# Shaping a nanobody against a PRC-barrel protein

The target is a PRC-barrel domain-containing protein from Methanobacterium.

Target sequence: MHAKDLSGKDIVDSNGDTVGVVDDLEIDVTNKMVTGIIAKEGTISGKLGMGEERVISMDMVDAIGDKVILRRMERRM

Starting nanobody, numbered sequentially along the chain: QVQLVESGGGLVQAGGSLRLSCAASGSTSRINEWGWYRQAPGKQRELVAAITMFGSTEYADSVKGRFTLSRDNAKNTVYLQMNSLKPEDTAVYYCNVRGPDEYWGQGTQVTVSS

Computed backbone of the complex, before any changes:
Amino acid sequence: MHAKDLSGKDIVDSNGDTVGVVDDLEIDVTNKMVTGIIAKEGTISGKLGMGEERVISMDMVDAIGDKVILRRMERRM
Amino acid sequence: QVQLVESGGGLVQAGGSLRLSCAASGSTSRINEWGWYRQAPGKQRELVAAITMFGSTEYADSVKGRFTLSRDNAKNTVYLQMNSLKPEDTAVYYCNVRGPDEYWGQGTQVTVSS
């Protein structure tokens, strides 16, 4: 899978609701790691490259397939 | 960097209400989740309520139906409305934000008297 294959994928929350669209990736060039997903809010506006931009930590990503699936919130102590 | 300013704590009688606020500034587009945690003396810190950047909420079982977490996106502020307060709710309440990085507020004391 290449980075441009992620662009335009729907982002869904743990309830299955579409919450945004993948725009780009954030990379830590020092550690050579993907650290986040650049997302646009809203399905239609995000596919047109519009909407508010958010940086989603890779720690919130449960799976990447036809869609990007966000994990459920974890309780922390 | 993200800075957090907490307010709204205090002393209240059982059955009363308080509203906590946490205002975030700085790199707020990197906040994925806001949370309120609390720690009573001699106990471990516990999650009270959390809300994601997309609006999904989670509550500790002990506060469901009494506490409501909300977010004002324009102000980058979250509010914890605490109703029907009990002495068991007495703790220091901490605002937390998470994303690629994590930040904590300094805490605000809530004391609920019998």
């Amino acid at each position: 899978m290449h980075a441009k294959d992620l662009s335009g994928k729907d982002i869904v929350d743990s309830n299955g609701d579409t919450v945004g669209v993948v725009d780009d990736l954030e990379i830590d060039v020092t550690n050579k790691m993907v650290t986040g997903i650049i997302a646009k809010e809203g399905t239609i506006s995000g596919k047109l490259g519009m909407g508010e931009e958010r940086v989603i930590s890779m720690d919130m990503v449960d799976a990447i397939g036809d869609k990007v699936i966000l994990r459920r919130m974890e309780r922390r102590m | 960097q993200v800075q957090l300013v907490e307010s709204g704590g205090g002393l209240v009688q059982a059955g009363g209400s308080l509203r906590l606020s946490c205002a975030a500034s700085g790199s707020t587009s990197r906040i994925n989740e806001w949370g309120w945690y609390r720690q009573a003396p001699g106990k471990q810190r516990e999650l009270v309520a959390a809300i994601t950047m997309f609006g999904s909420t989670e509550y500790a079982d002990s506060v469901k139906g009494r506490f409501t977490l909300s977010r004002d996106n324009a102000k980058n502020t979250v509010y914890l409305q605490m109703n029907s307060l009990k002495p068991e709710d007495t703790a220091v309440y901490y605002c937390n934000v998470r994303g690629p990085d994590e930040y904590w507020g300094q805490g605000t004391q809530v004391t609920v008297s019998s």

All structures and binding effects here are computed predictions, and none comes from an experiment.

## The CDR loops and the target's charged residues

What happens with Ser29 to Gln in the binder's CDR1, Thr52 to Asn in CDR2 and Arg98 to Tyr in CDR3? Ser29 shares a backbone hydrogen bond with target Val55, Thr52 rests on target Met73, and Arg98 lies near target Arg76.

This variant is predicted to stabilize the complex greatly and becomes the reference, the design on which new variants are built and judged. In a shifted pose, Tyr98 hydrogen-bonds to target Asp59, Asn52 stays on Met73, and Gln29 loses the backbone bond. Binder Glu33 gains a salt bridge to target Arg71. Relieving repulsion between arginines probably helps, though no mutation is isolated.

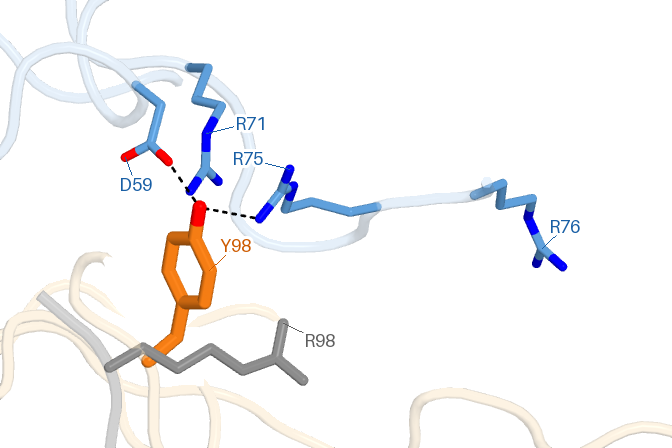
Arg98 to Tyr near target Asp59 and Arg76, with the old side chain gray, the new one orange and target residues blue. Dashes in these pictures mark polar contacts in a single prediction; the text goes by what most predictions agree on, which may be fewer bonds.

How does Ala50 to Met fare with Tyr98 to Asp? Ala50 in CDR2 touches target Met73, while Tyr98 bonds to target Asp59.

The pair is predicted to destabilize the complex. Met50 also reaches target Glu74 and Asp98 forms a salt bridge with target Arg76, but the pose moves and the bonds to target Asp59 and Asp13 disappear. The new charge pair apparently cannot repay these losses.

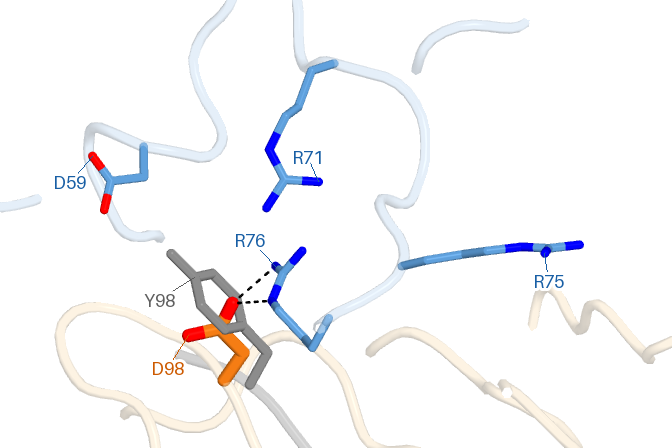
Tyr98 to Asp among target Asp59, Arg71, Arg75 and Arg76.

What follows from Arg30 to Ser and Gly99 to Glu? Arg30 forms a salt bridge with target Glu26 and leans on target Val55, while Gly99 only grazes target Ser57.

The prediction is a strongly destabilized complex. Neither new residue keeps a lasting contact. Serine has neither arginine's reach nor its charge, so the lost salt bridge is a likely cause, although Glu99 may contribute.

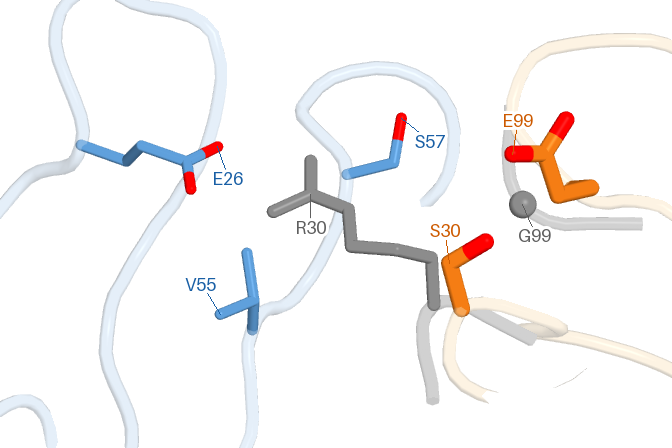
Arg30 to Ser and Gly99 to Glu, with target Glu26, Val55 and Ser57.

What if Met53 to Ile accompanies Tyr98 to Arg? Met53 lies against target Arg54, Ile56 and Met60, and Tyr98 against target Asp59.

This combination is predicted to destabilize the complex. Of methionine's partners, Ile53 keeps only Arg54, and Arg98 again approaches target Arg76. The binder shifts and loses its salt bridge to target Arg71. Renewed repulsion is a plausible explanation.

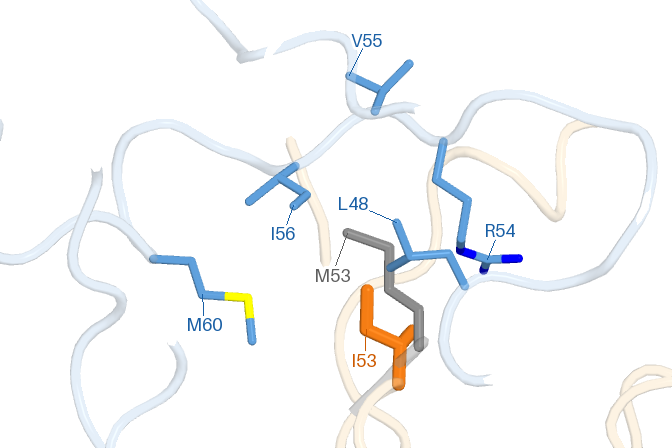
Met53 to Ile beside target Arg54, Ile56 and Met60.

What do Asn32 to Asp and Gly99 to Ser do? Asn32 hydrogen-bonds to the backbone of target Val55 and Ser57 and touches target Met60. Gly99 makes little contact.

They are predicted to destabilize the complex sharply. Asp32 still meets Ser57 and Met60, but the Val55 bond goes, and binder Tyr98 leaves target Asp59. An amide can both donate and accept hydrogen bonds, whereas a carboxylate only accepts, which may suit this backbone poorly.

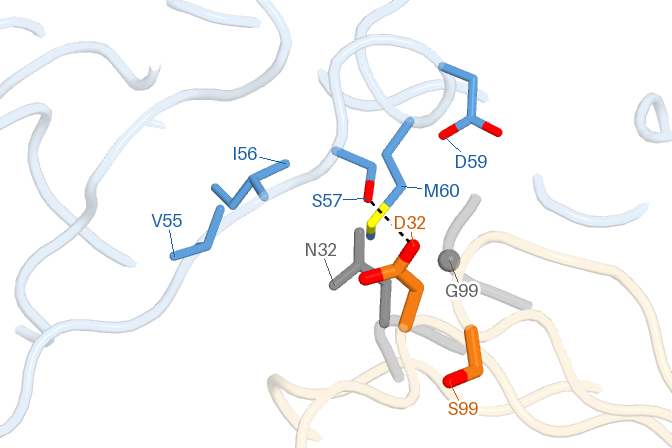
Asn32 to Asp and Gly99 to Ser, with target Val55, Ser57 and Met60.

## CDR2 and its neighbors along the target's strands and loops

Where does Met53 to Ile lead when paired with Ser56 to Thr? Met53 contacts target Arg54, Ile56 and Met60, and Ser56 hydrogen-bonds to target Asp13.

The variant is predicted to stabilize the complex, and both mutations enter the reference. Ile53 rests on Arg54, Thr56 keeps the Asp13 bond, and binder Asn52 now reaches target Met60. Threonine's branch may steady the hydroxyl. Since the earlier Ile53 variant fared differently, the accompanying mutation seems to matter.

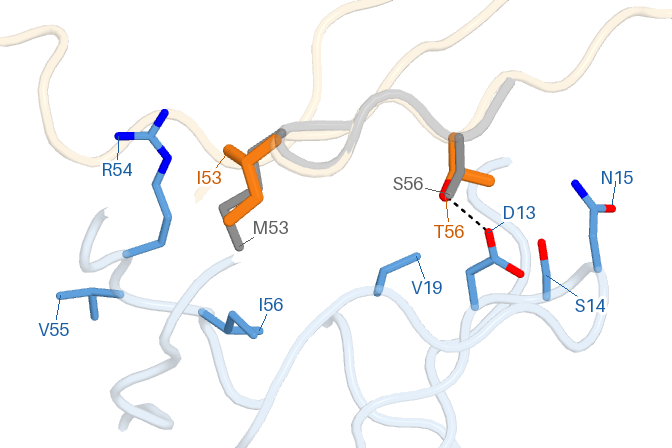
Met53 to Ile and Ser56 to Thr, with target Asp13, Val19 and Arg54.

What comes of Ile51 to Val, Thr56 to Gln and Tyr98 to Val? Ile51 brushes target Met73, Thr56 bonds to target Asp13, and Tyr98 contacts target Asp59 and Arg76.

Together they are predicted to destabilize the complex greatly. No reliable pose emerges, so new contacts cannot be assigned. Removing the hydroxyls that serve the target's aspartates is a possible cause.

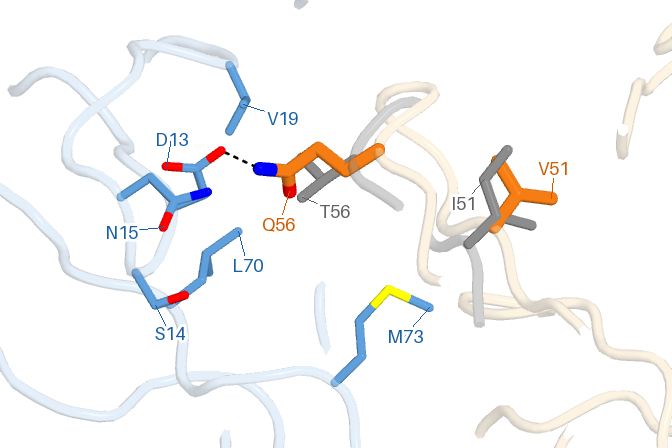
Thr56 to Gln and Ile51 to Val, with target Asp13 and Met73.

How does the binder respond to Ile53 to Lys and Thr57 to Ile? Ile53 sits against target Arg54, while Thr57 skims target Asn15 and Met73.

A large destabilization is predicted, and the binder's placement becomes uncertain. Lysine would bring positive charge near Arg54, but there are no dependable contacts to confirm that explanation.

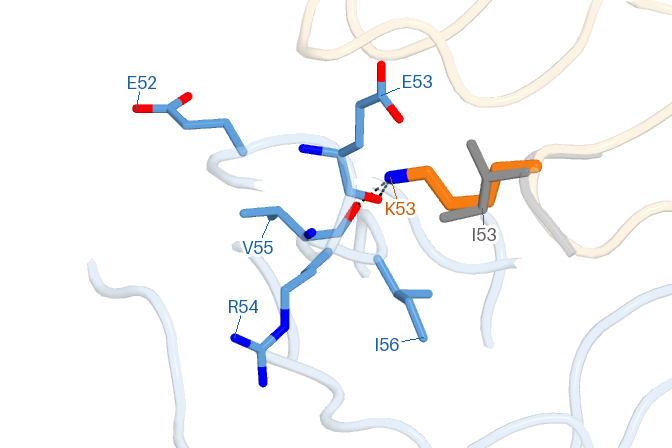
Ile53 to Lys, with target Glu53, Arg54 and Ile56.

What is the effect of Arg30 to Asn with Asn32 to Phe? Arg30 pairs with target Glu26, and Asn32 bonds to the target backbone at Val55 and Ser57.

These mutations are predicted to destabilize the complex severely, leaving no trustworthy pose. Asparagine cannot form the salt bridge and a phenyl ring cannot replace the amide's hydrogen bonds, so CDR1 probably loses its anchorage.

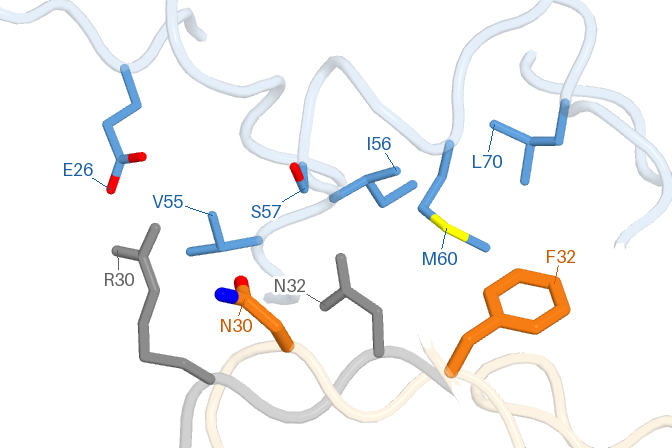
Asn32 to Phe and Arg30 to Asn, with target Glu26, Val55 and Ser57.

What about Asn52 to Gln and Tyr98 to Phe? Asn52 touches target Met60 and Met73, while Tyr98 bonds to target Asp59 and lies along target Arg76.

Both are small chemical steps, yet the pair is predicted to destabilize the complex strongly. Gln52 adds contact with target Leu70 and a bond to the backbone of target Arg71, while binder Phe54 loses Leu70. Phe98 touches Met60 and Arg76 but lacks the Asp59 bond. Crowding in CDR2, the missing hydroxyl or both could be responsible.

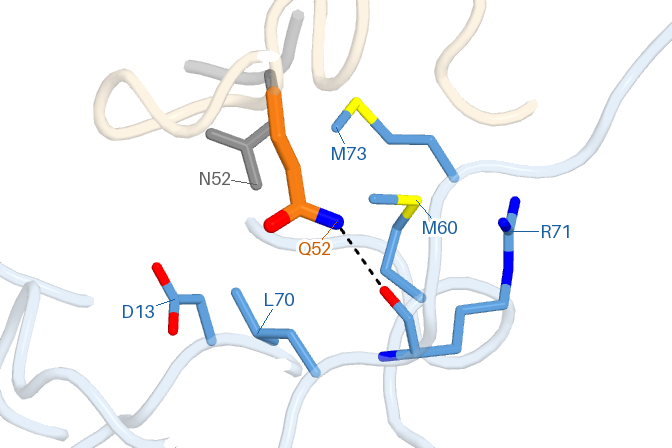
Asn52 to Gln among target Met60, Leu70, Arg71 and Met73.

How do Asn32 to Tyr, Ala50 to Trp and Glu58 to Tyr play out? Asn32 bonds to target Val55 and Ser57, and Ala50 touches target Met73. Glu58 bonds to target Ser14 and the backbone of target Met73 and Glu74.

The complex is predicted to be greatly destabilized, with no dependable arrangement of the partners. The large rings may overfill the interface while removing polar contacts.

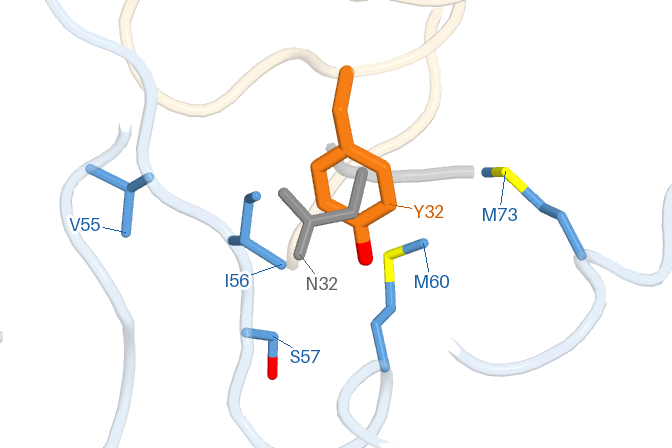
Asn32 to Tyr, with target Val55, Ser57 and Met60.

What results from Thr56 to Gln and Tyr98 to Ser? The old residues hydrogen-bond to target Asp13 and Asp59, respectively.

This variant is predicted to destabilize the complex markedly. Gln56 only skims the target, and Ser98 has no stable partner. The binder moves, gaining backbone bonds through CDR1 but losing its salt bridge to target Arg71. Polarity alone seems insufficient without suitable length and shape.

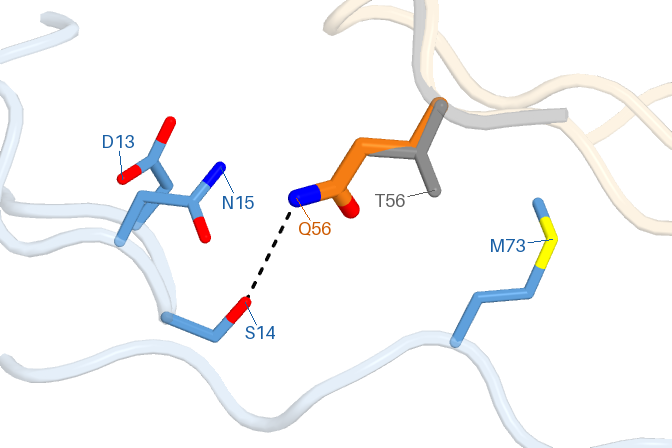
Thr56 to Gln near target Asp13, Ser14 and Asn15, with the old binder laid onto the new pose.

## Around target Met73, Arg76 and the Asp13 loop

What changes with Ala50 to Leu, Thr57 to Val and Asn96 to Gly? Ala50 rests on target Met73, Thr57 just reaches it, and Asn96 in CDR3 hydrogen-bonds to target Arg76.

The set is predicted to destabilize the complex greatly. Leu50 stays on Met73, Val57 remains peripheral, and Gly96 loses the bond. As the pose shifts, binder Leu47 leaves target Glu74 and binder Asn52 leaves target Met60. Extra bulk at position 50 may push the partners out of register.

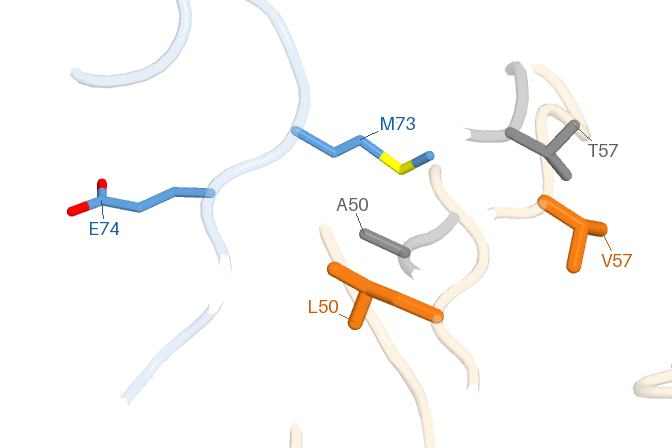
Ala50 to Leu and Thr57 to Val beside target Met73 and Glu74.

How do Ile53 to Val and Thr56 to Ile compare with the reference? Ile53 contacts target Arg54, and Thr56 bonds to target Asp13.

Strong destabilization is predicted. Val53 scarcely reaches Arg54, while Ile56 touches target Asp13 and Val19 without a hydrogen bond. Binder Glu58 also loses its bond to target Ser14. Covering a carboxylate with a nonpolar group is probably costly.

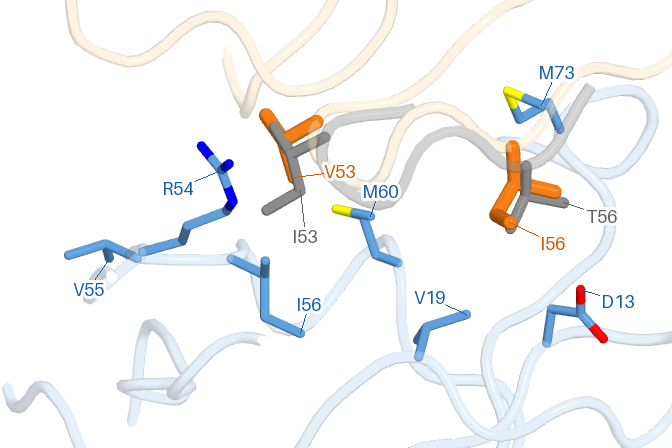
Thr56 to Ile and Ile53 to Val, with target Asp13, Val19 and Arg54.

What happens on combining Glu33 to Ile, Ala50 to Leu and Asn96 to Asp? Glu33 forms salt bridges with target Arg71 and Arg76, Ala50 touches target Met73, and Asn96 bonds to Arg76.

They are predicted to destabilize the complex substantially. Ile33 and Leu50 lie against Met73 in an altered pose, and Asp96 hardly meets Arg76. Lost charge pairing and added bulk are both plausible causes.

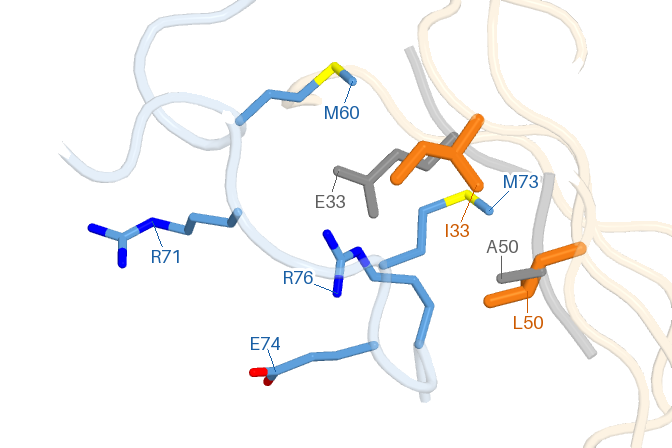
Glu33 to Ile and Ala50 to Leu near target Arg71, Met73 and Arg76.

What if Asn96 to Asp comes instead with Thr57 to Leu and Glu58 to Tyr? Asn96 bonds to target Arg76, Thr57 is peripheral, and Glu58 bonds to target Ser14, Met73 and Glu74.

Predicted stability is essentially unchanged, so the reference stays. Tyr58 gives up the hydrogen bonds and rests on Glu74, Leu57 stays at the edge, and Asp96 forms a salt bridge with Arg76. Gains and losses may cancel.

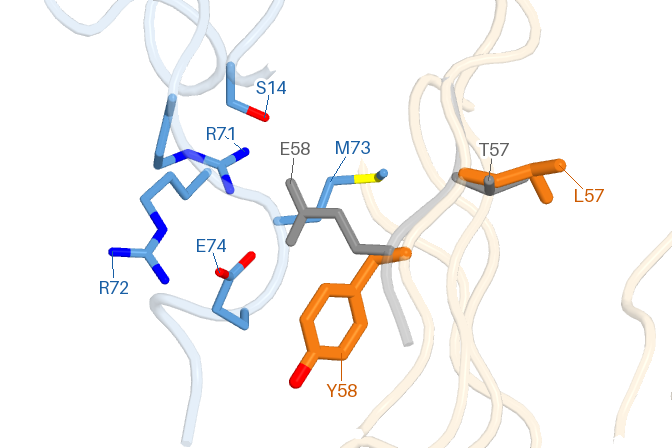
Glu58 to Tyr and Thr57 to Leu, with target Ser14, Met73 and Glu74.

## Along the target strand from Arg54 to Ser57

What do Asn32 to Arg and Phe54 to Ile bring? Asn32 bonds to this strand's backbone, and Phe54 nestles against target Val19, Glu41, Ile56 and Leu70.

The pair is predicted to destabilize the complex severely, and the pose is unresolved. Arginine may be too long for the backbone site, and isoleucine may cover the mostly hydrophobic patch less well than a ring.

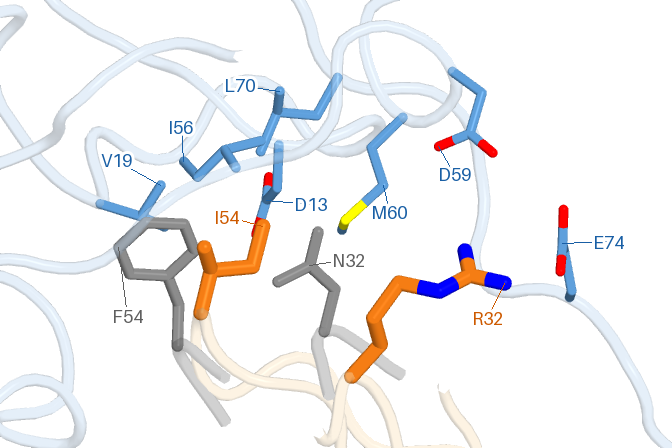
Phe54 to Ile and Asn32 to Arg, with target Val19, Ile56 and Leu70.

How does a variant with Asn32 to Ser, Glu33 to Asn and Thr57 to Ile fare? Asn32 bonds to target Val55 and Ser57, Glu33 pairs with target Arg71 and Arg76, and Thr57 makes only glancing contact.

It is predicted to destabilize the complex greatly. Ser32 and Asn33 still touch target Met60 and Met73, respectively, and Ile57 stays marginal. The backbone bonds and salt bridges are gone, suggesting that packing alone cannot replace them.

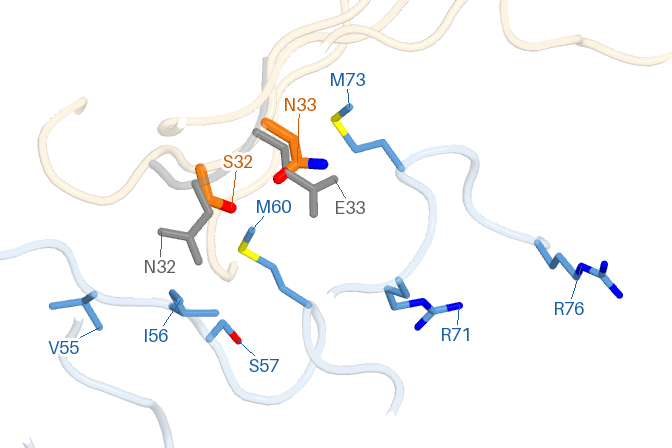
Glu33 to Asn and Asn32 to Ser, with target Val55, Ser57, Arg71 and Arg76.

What follows from Ile53 to Thr and Pro100 to Arg? Ile53 leans on target Arg54, and Pro100 in CDR3 brushes target Ser57.

This variant is predicted to stabilize the complex and becomes the reference. Thr53 hydrogen-bonds to Arg54 through backbone and side chain, while Arg100 finds no lasting partner. Binder Asn32 gains contact with target Ile56, and binder Phe54 with target Ile11 and Arg54. Threonine's new bonds offer a likely reason, though an indirect effect of replacing proline remains possible.

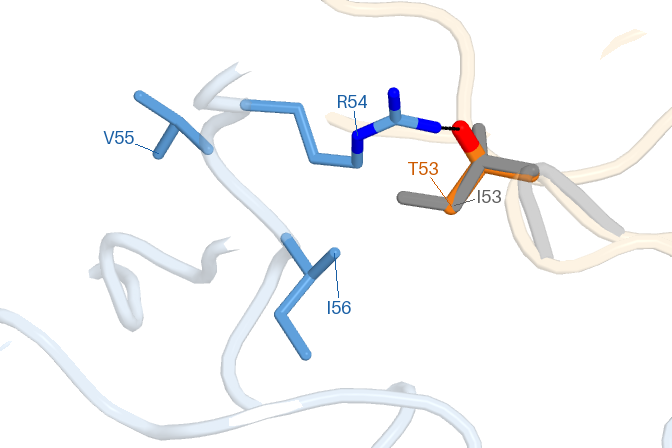
Ile53 to Thr beside target Arg54, Val55 and Ile56.

## The whole interface

The best design carries Ser29 to Gln, Thr52 to Asn, Met53 to Thr, Ser56 to Thr, Arg98 to Tyr and Pro100 to Arg. Its interface is modelled with confidence, and its complex is predicted to be far more stable than the starting one.

Final nanobody: QVQLVESGGGLVQAGGSLRLSCAASGSTQRINEWGWYRQAPGKQRELVAAINTFGTTEYADSVKGRFTLSRDNAKNTVYLQMNSLKPEDTAVYYCNVYGRDEYWGQGTQVTVSS

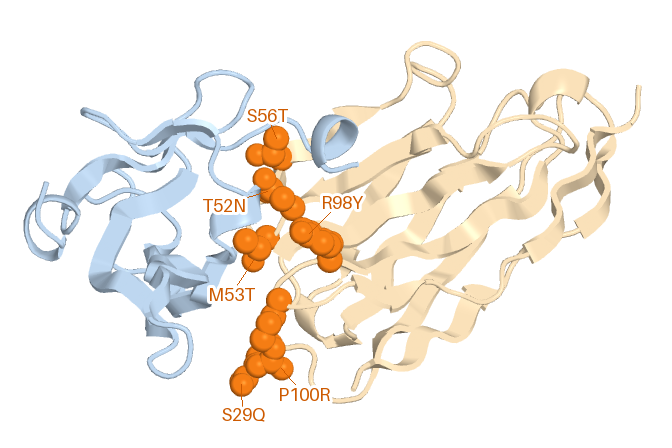
The final complex, with the target pale blue, the binder pale orange and side chains that differ from the start as orange spheres.

The predictions favor a binder that matches the target's charges, with Arg30 facing target Glu26 and Glu33 facing target Arg71 and Arg76. They also favor well-placed polar groups: an amide at binder position 32 for the strand backbone, threonines at 53 and 56 for target Arg54 and Asp13, and tyrosine at 98 for target Asp59.

For packing, they favor the ring of binder Phe54 over target Val19, Ile56 and Leu70, with compact residues at binder positions 50 and 52 against target Met73. Binder positions 57, 58 and 96 tolerate at least one joint change.

The predictions argue against bulk at binder positions 32 and 50, positive charge beside the target's arginines, and loss of the hydroxyl contacts at 56 and 98. Because every variant combines mutations, each of these preferences remains an inference.